The surface this nanobody covered was a mostly helical patch of a winged helix DNA-binding protein from Eubacteriales, in which nonpolar side chains lay among charged ones and a short loop exposed its backbone. Every structure and every effect on binding described here was computed, not measured.

Target sequence: MEKNMPAADSIEAYRAVYWGLEALYGLCAKACGLSEMEYWVLLSLHDGVETQSAISGVLGVSRQTVNSACKLLVKKGLLSMEALEDNLRVKHMRLTEAGQQFVQDYMEEIFRIEEDVWRAFSQAERAALVSLTRKYSALMQAALEKKK

Starting nanobody: QVQLQESGGGLVQPGGSLRLSCAASGLTSNIKNMGWFRQAPGKEREFVAMIIVFIGSTDYADSVKGRFTISRDNGKNTVYLQMDSLKPEDTAVYYCAALLRISLNIGDEYRYDSWGQGTQVTVSS

This is the structural model for those sequences.
């Protein structure tokens, strides 16, 4: 008899599922030989988000955290930073040729795995997962903004 | 499609050092990771070290951390295992292995696609 197990629809059960999924993505980053922040920075660049400020906004972390990950990625030869001629204060980050090859060889394999997982869901389940996750995020954000 | 050849094994005294090499040939552009496993007599094969070939990131079994160093050449077709401060319990056949796909568990020998024939390391006084 399992006493003290949270109900299947409890916030505790949701948190456990959420942290389990987060841990899986941590393992994905490790499988690529990257820290989680390095992984998410590269994914952001792949998706067309090209400045440290924009990446900081997307990931919800400080610009300094993004900058530290970017420096490590530059040292690995995977990205470069360049100033635009019109605005020398804003540096665009670009995947190098090696960085593009790395994303293709390592990260795109994970993307294909995600696609296979996604295909195992029905269309209704996929739509529900996206809409319910968006709803949870919006309600959390609104609740946090109401607190003093 | 990938062949692996180890070299550098031998007999060494406790506290000594050896350097193992693993040369890969064939479709080496498909290799994502290379690693070392070892098998002592009567024991299961166990993970030792691995390297992400493209960027050089490494990982180690706890039992060898700080004593062994895995590295690669610039062409990424040869991997080395520098073994320092060797102990009698490091005595084993050492196998090079290559992984051609992403694996979430680098210590799981069943995930590795290609294997060398092994090289004997004996640590004895």
């Amino acid at each position: 008899m399992e006493k003290n197990m949270p109900a299947a629809d409890s916030i505790e059960a949701y948190r456990a599922v959420y942290w389990g999924l987060e841990a899986l993505y941590g393992l994905c980053a490790k499988a690529c030989g990257l820290s989680e922040m390095e992984y998410w920075v590269l994914l952001s660049l792949h998706d067309g988000v090209e400045t440290q400020s924009a990446i900081s906004g997307v990931l919800g972390v400080s610009r300094q955290t993004v900058n530290s990950a970017c420096k490590l990625l530059v040292k690995k030869g995977l990205l470069s930073m360049e100033a635009l001629e019109d605005n020398l204060r804003v540096k665009h980050m670009r995947l190098t040729e090696a960085g593009q090859q790395f994303v293709q060889d390592y990260m795109e394999e994970i993307f294909r795995i995600e696609e296979d997982v996604w295909r195992a869901f029905s269309q209704a389940e996929r739509a529900a997962l996206v809409s319910l996750t968006r709803k949870y995020s919006a309600l959390m954000q609104a609740a946090l903004e109401k607190k003093k | 499609q990938v062949q692996l050849q180890e070299s550098g094994g031998g007999l060494v005294q406790p506290g000594g050092s050896l350097r193992l090499s693993c040369a890969a040939s064939g479709l080496t552009s498909n290799i994502k990771n290379m690693g070392w496993f070892r098998q002592a007599p009567g024991k299961e094969r166990e993970f030792v070290a691995m390297i992400i070939v493209f960027i050089g990131s490494t990982d180690y079994a706890d039992s060898v951390k700080g004593r062994f160093t895995i590295s690669r050449d610039n062409g990424k077709n040869t991997v080395y295992l520098q073994m320092d401060s060797l102990k009698p319990e490091d005595t084993a056949v050492y196998y090079c292995a290559a992984l051609l796909r992403i694996s979430l568990n680098i210590g799981d020998e069943y995930r590795y696609d290609s294997w060398g024939q092994g090289t004997q390391v004996t640590v004895s006084s």

Numbering runs sequentially along each chain, without an antibody scheme. At the outset, the binder's CDR2 laid I52, F54 and I55 across a largely nonpolar area around target C32, L78, F102 and Y106. Binder S57 hydrogen-bonded to the backbone of target G33, and binder D59 formed a salt bridge with target K30. From CDR1, K32 hydrogen-bonded with target D105 and Y106 and paired with E109. From CDR3, I102 met target Y106 and E109, while L104 rested on L27 and C28. Each mutant was built on, and compared with, the leading design of the moment, the incumbent.

The first mutant, K32->T + S57->G, was predicted to weaken binding sharply. It could not be placed reliably on the target, so its contacts were unreadable. Threonine lacks the reach and charge with which lysine engaged target E109, and glycine leaves no side chain to lay against target G33. Either loss could have mattered.

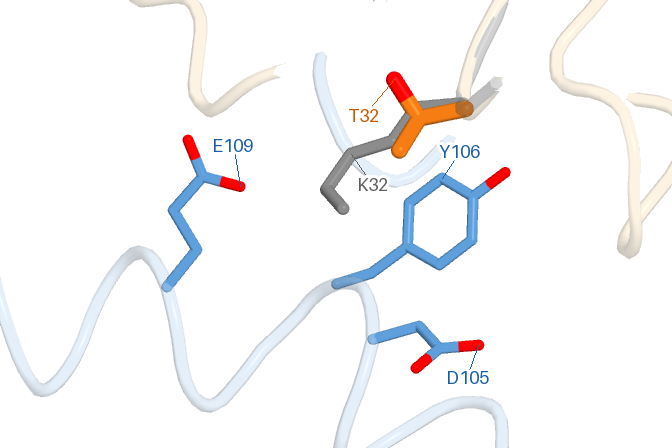
K32->T overlaid on the earlier design's pose near target D105, Y106 and E109, with the old side chain gray, the new one orange and target residues blue. Dashes in these pictures mark polar contacts in a single prediction; some don't hold up in repeat predictions, and the text doesn't count them.

S57->T + D59->Y, both in CDR2, was predicted to strengthen binding. Threonine kept serine's hydrogen bond to the backbone of target G33. Tyrosine gave up the salt bridge with target K30, instead lying against that residue and hydrogen-bonding to its backbone. The bridge from binder K32 to target E109 also disappeared. Exposed ion pairs compete with water, so close packing and a backbone bond may have been worth more. Both mutations were carried forward.

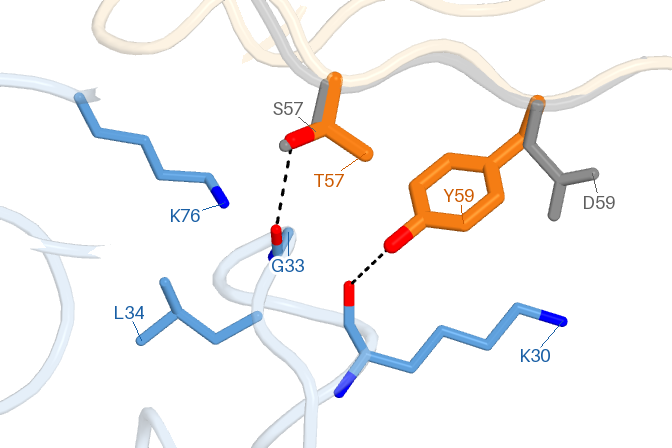
S57->T + D59->Y beside target K30, G33, L34 and K76.

With K32->H + I102->V, the prediction was for weaker binding. Histidine kept the contacts with target Y106 and made hydrogen bonds to E109 and the D105 backbone. In CDR3, valine preserved isoleucine's contacts and also touched target I110. These contacts did not explain the decline.

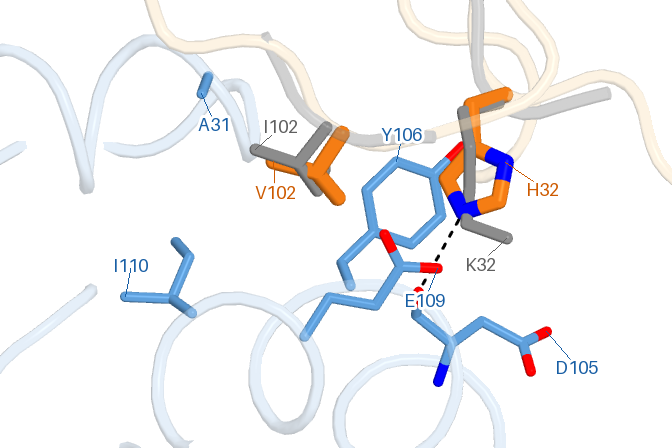
K32->H + I102->V with target A31, D105, Y106, E109 and I110.

Y59->V + S103->T was expected to weaken binding greatly, and no dependable complex emerged. Valine has neither the length nor the hydroxyl that presumably let tyrosine bond to the backbone of target K30. Binder S103 had only grazed target A31, although a branched residue there could have altered the shape of CDR3.

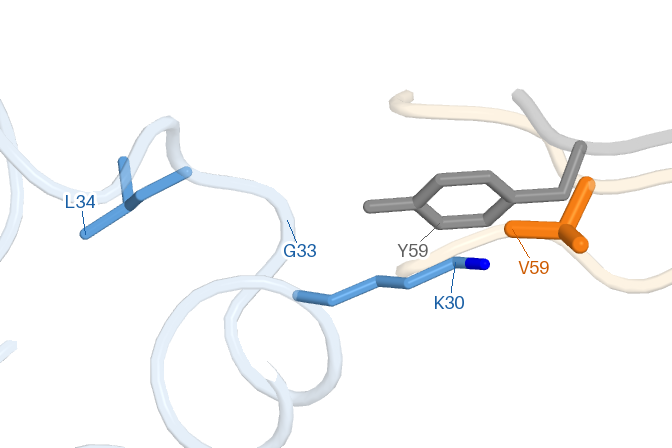
Y59->V near target K30, G33 and L34.

A large loss of binding was also predicted for K32->V + I55->L, whose position on the target was uncertain. Valine removed the long lysine that had lain along target D105 and Y106. Leucine kept isoleucine's size but moved its branch point, which may have spoiled the fit among target G33, K76, L78 and F102.

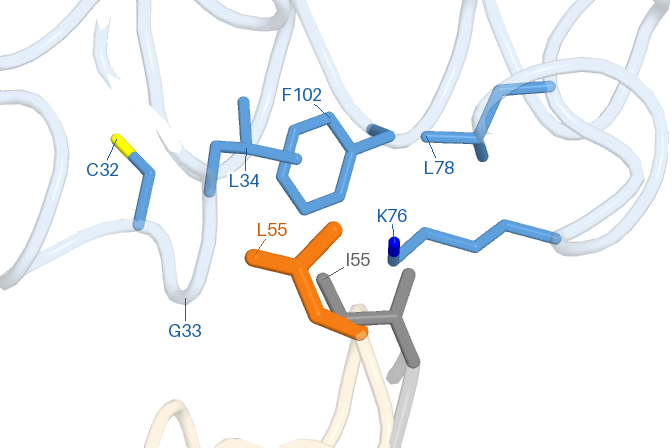
I55->L overlaid on the earlier design's pose, among target C32, G33, L34, K76, L78 and F102.

Y59->W + I102->Y was predicted to weaken binding severely and gave no trustworthy model. Tryptophan is bulkier than tyrosine and holds its hydrogen-bond donor elsewhere, so it may have missed the backbone of target K30. A tyrosine at binder position 102 could equally have crowded target Y106 and E109.

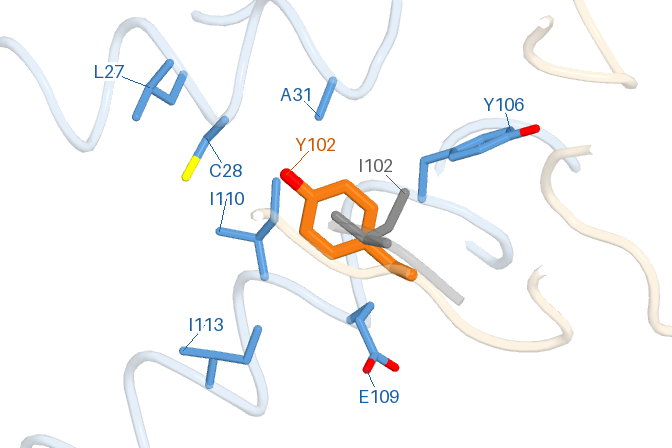
I102->Y with target L27, C28, A31, Y106, E109, I110 and I113.

The CDR3 pair L99->M + L104->F strengthened predicted binding. Position 99 made no lasting contact with the target as either residue. At 104, leucine had touched target L27 and C28, whereas phenylalanine spanned C28, A31, I110 and I113. Binder I102 gained contact with target I110 but lost its backbone hydrogen bond to E109. Fuller coverage of this nonpolar patch was the likeliest cause, though an indirect effect of the methionine could not be excluded. This mutant became the incumbent.

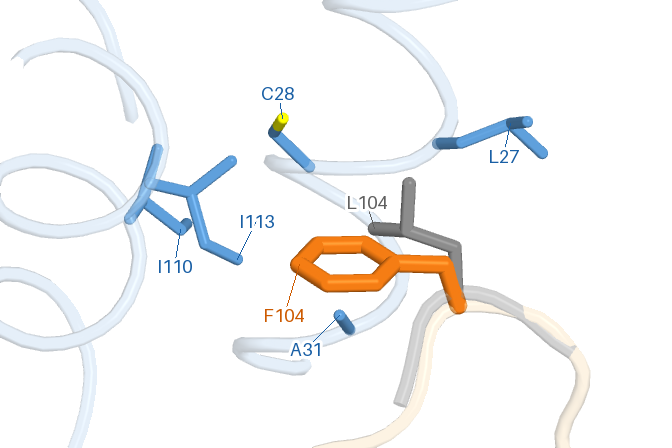
L104->F against target L27, C28, A31, I110 and I113.

Y59->L + F104->W was predicted to make binding much weaker, leaving the nanobody without a well-defined placement. Leucine could not offer the side-chain hydrogen bond to target K30, and tryptophan may have been too large for the space between target C28 and I113.

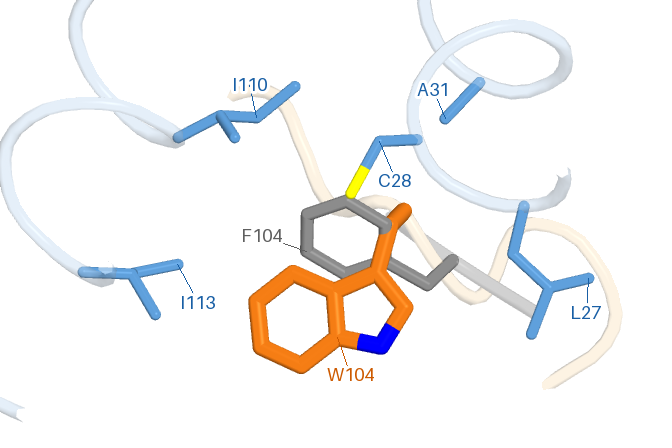
F104->W against target L27, C28, A31, I110 and I113.

For K32->Y + V53->W, the calculation indicated far weaker binding and could not settle on an arrangement. Binder K32 had rested on target D105 and Y106, and V53 in CDR2 had just brushed Y106. Large rings at both positions may have overfilled the space around that target tyrosine.

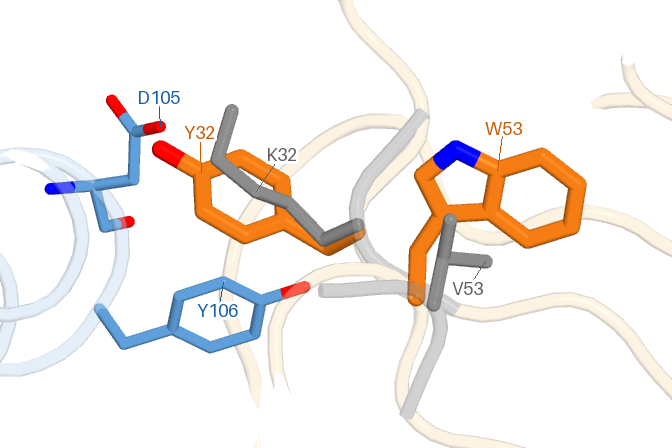
K32->Y + V53->W overlaid on the earlier design's pose beside target D105 and Y106.

I102->P + S103->G was predicted to weaken binding. Proline still touched target Y106 but no longer reached E109 or I110, and glycine was as marginal to target A31 as serine had been. The lost contacts offered one explanation, and a change in the backbone preferences of CDR3 another.

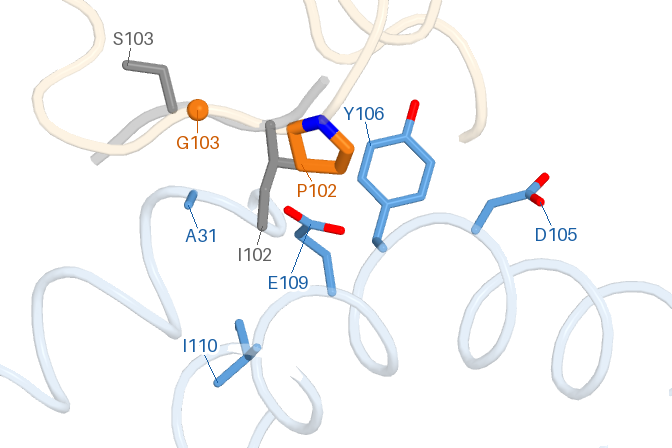
I102->P + S103->G with target A31, D105, Y106, E109 and I110.

Predicted binding weakened markedly with Y59->Q + R101->L. Glutamine still lay against target K30, but the hydrogen bond to its backbone and the contact with G33 were gone. In CDR3, arginine and leucine alike merely skimmed target E109. The visible damage was thus at 59, although removing a positive charge near a glutamate may have added to it.

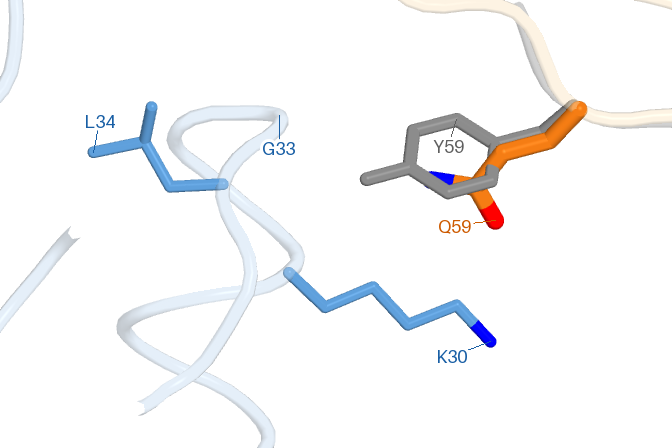
Y59->Q near target K30, G33 and L34.

The CDR1 mutant K32->Y + N33->Y was expected to bind more weakly than the incumbent. Y32 retained lysine's contacts and added a hydrogen bond to the backbone of target D105. Binder N33 had scarcely reached target Y106, whereas Y33 hydrogen-bonded to the backbone of A31, which binder I102 now also touched. Nothing in these contacts accounted for the setback. That Y32 was accommodated here did suggest that V53->W had contributed to the earlier loss of a defined complex.

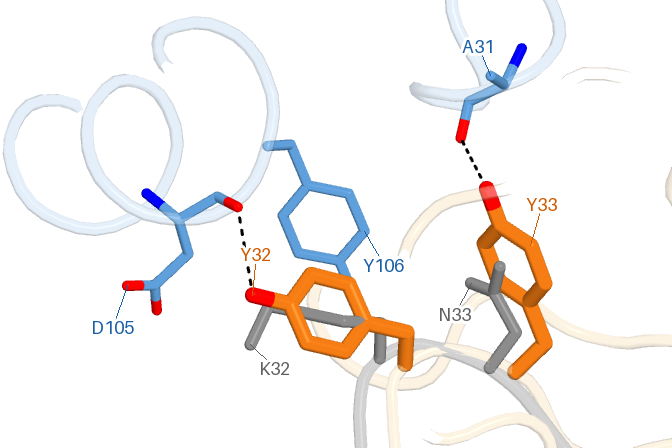
K32->Y + N33->Y beside target A31, D105 and Y106.

Y59->S + S103->M was predicted to weaken binding steeply, with no reliable structure to inspect. Serine kept a hydroxyl, but probably on too short a side chain to do tyrosine's work at target K30 and G33. Methionine meanwhile added bulk near target A31.

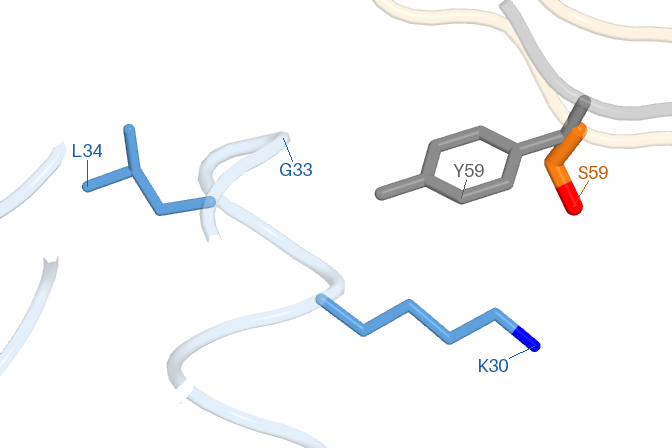
Y59->S near target K30, G33 and L34.

Y59->F + S103->D likewise brought a large predicted weakening and an unresolved complex. Phenylalanine kept the ring and removed only the hydroxyl, which fitted the idea that the bond to target K30 mattered. It was not a clean test, because aspartate also put a charge beside the nonpolar target A31.

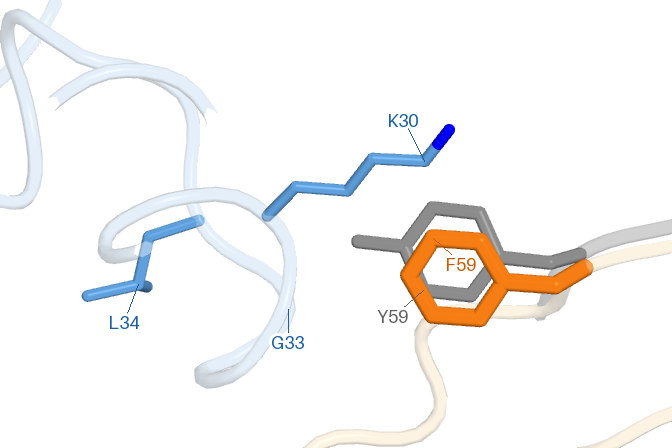
Y59->F near target K30, G33 and L34.

N33->Y + I52->V was predicted to strengthen binding, and both mutations passed into the incumbent. Y33 replaced asparagine's glancing contact with a hydrogen bond to the backbone of target A31 and also nestled against that residue. The smaller V52 kept isoleucine's contacts with target C32, G33 and Y106, and binder I55 gained L34. Since N33->Y had fared worse alongside K32->Y, its partner seemed to matter: Y32 may have been costly, or V52 may have made room for the new ring.

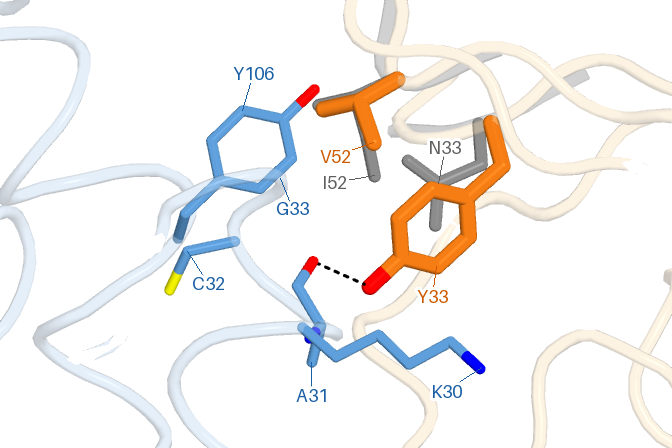
N33->Y + I52->V with target K30, A31, C32, G33 and Y106.

Y33->V + I55->V was predicted to weaken binding substantially. V33 lost tyrosine's hold on target A31 and made no persistent contact. V55 still met target G33, K76 and F102 but fell short of L34 and L78. New contacts from binder F54 to target L78, and from binder I106 to target K30, apparently did not compensate for the shorter side chains.

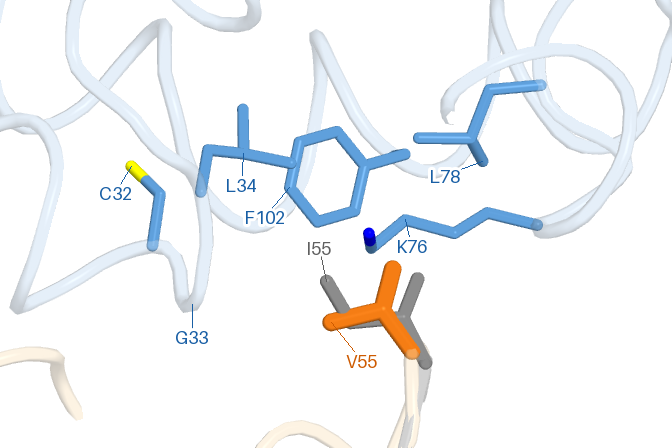
I55->V among target C32, G33, L34, K76, L78 and F102.

F54->Y + S103->P was predicted to weaken binding drastically and yielded no credible placement. Binder F54 had sat among target A98, Q101, F102 and Y106, where an added hydroxyl may have found neither room nor a partner. Proline could also have distorted CDR3 just ahead of F104.

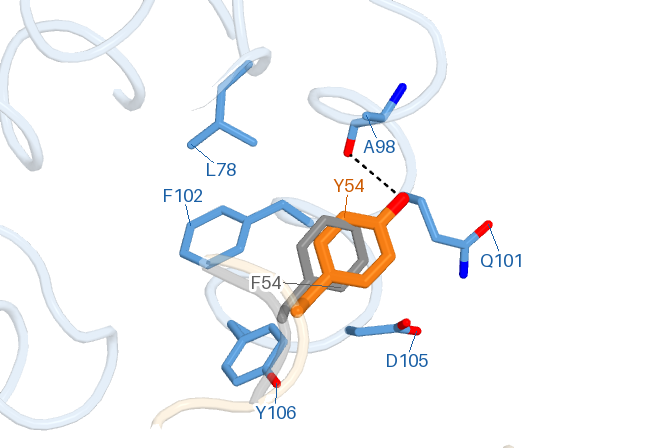
F54->Y among target L78, A98, Q101, F102, D105 and Y106.

The best design overall carried N33->Y + I52->V + S57->T + D59->Y + L99->M + L104->F. It was predicted to bind far more strongly than the starting nanobody, although its modelled interface was only moderately confident.

Final nanobody: QVQLQESGGGLVQPGGSLRLSCAASGLTSNIKYMGWFRQAPGKEREFVAMIVVFIGTTYYADSVKGRFTISRDNGKNTVYLQMDSLKPEDTAVYYCAAMLRISFNIGDEYRYDSWGQGTQVTVSS

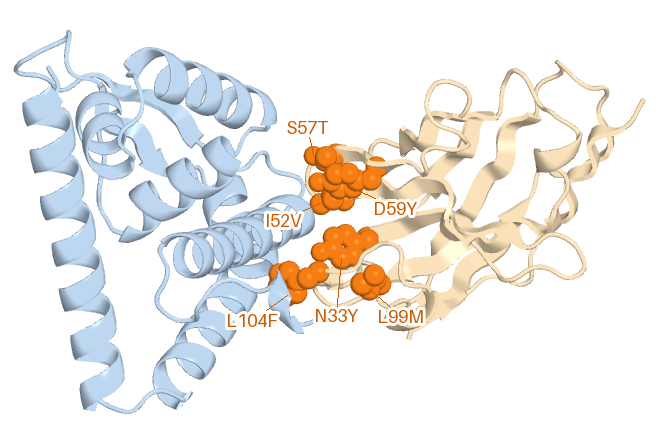
The whole final complex, with the target pale blue, the binder pale orange and the side chains that differ from the start as orange spheres.

Taken together, the predictions favored well-fitted nonpolar side chains combined with hydrogen bonds to the target's backbone, and the starting salt bridges appeared dispensable. Binder Y33, Y59 and T57 addressed the backbone of target A31, K30 and G33, respectively. Tyrosine was the clear preference at 59, since every mutant that replaced it fared far worse, probably because both reach and hydroxyl were needed. The nonpolar core comprised binder V52 over target C32 and Y106, F54 against F102 and Y106, and I55 reaching L34 and L78. In CDR3, the favored residues were I102 beside target Y106 and E109, and F104 across L27, C28, A31, I110 and I113. Lysine remained the choice at binder position 32, along target D105 and Y106.

The predictions argued against shortening binder position 33 or 55, rebranching 55, adding a hydroxyl at 54, placing tryptophan at 53 or 104, and replacing K32, I102 or S103. Extra contacts alone did not ensure stronger predicted binding. Because every mutant carried two mutations, these preferences were inferred from pairs, and none was established for a single residue in isolation.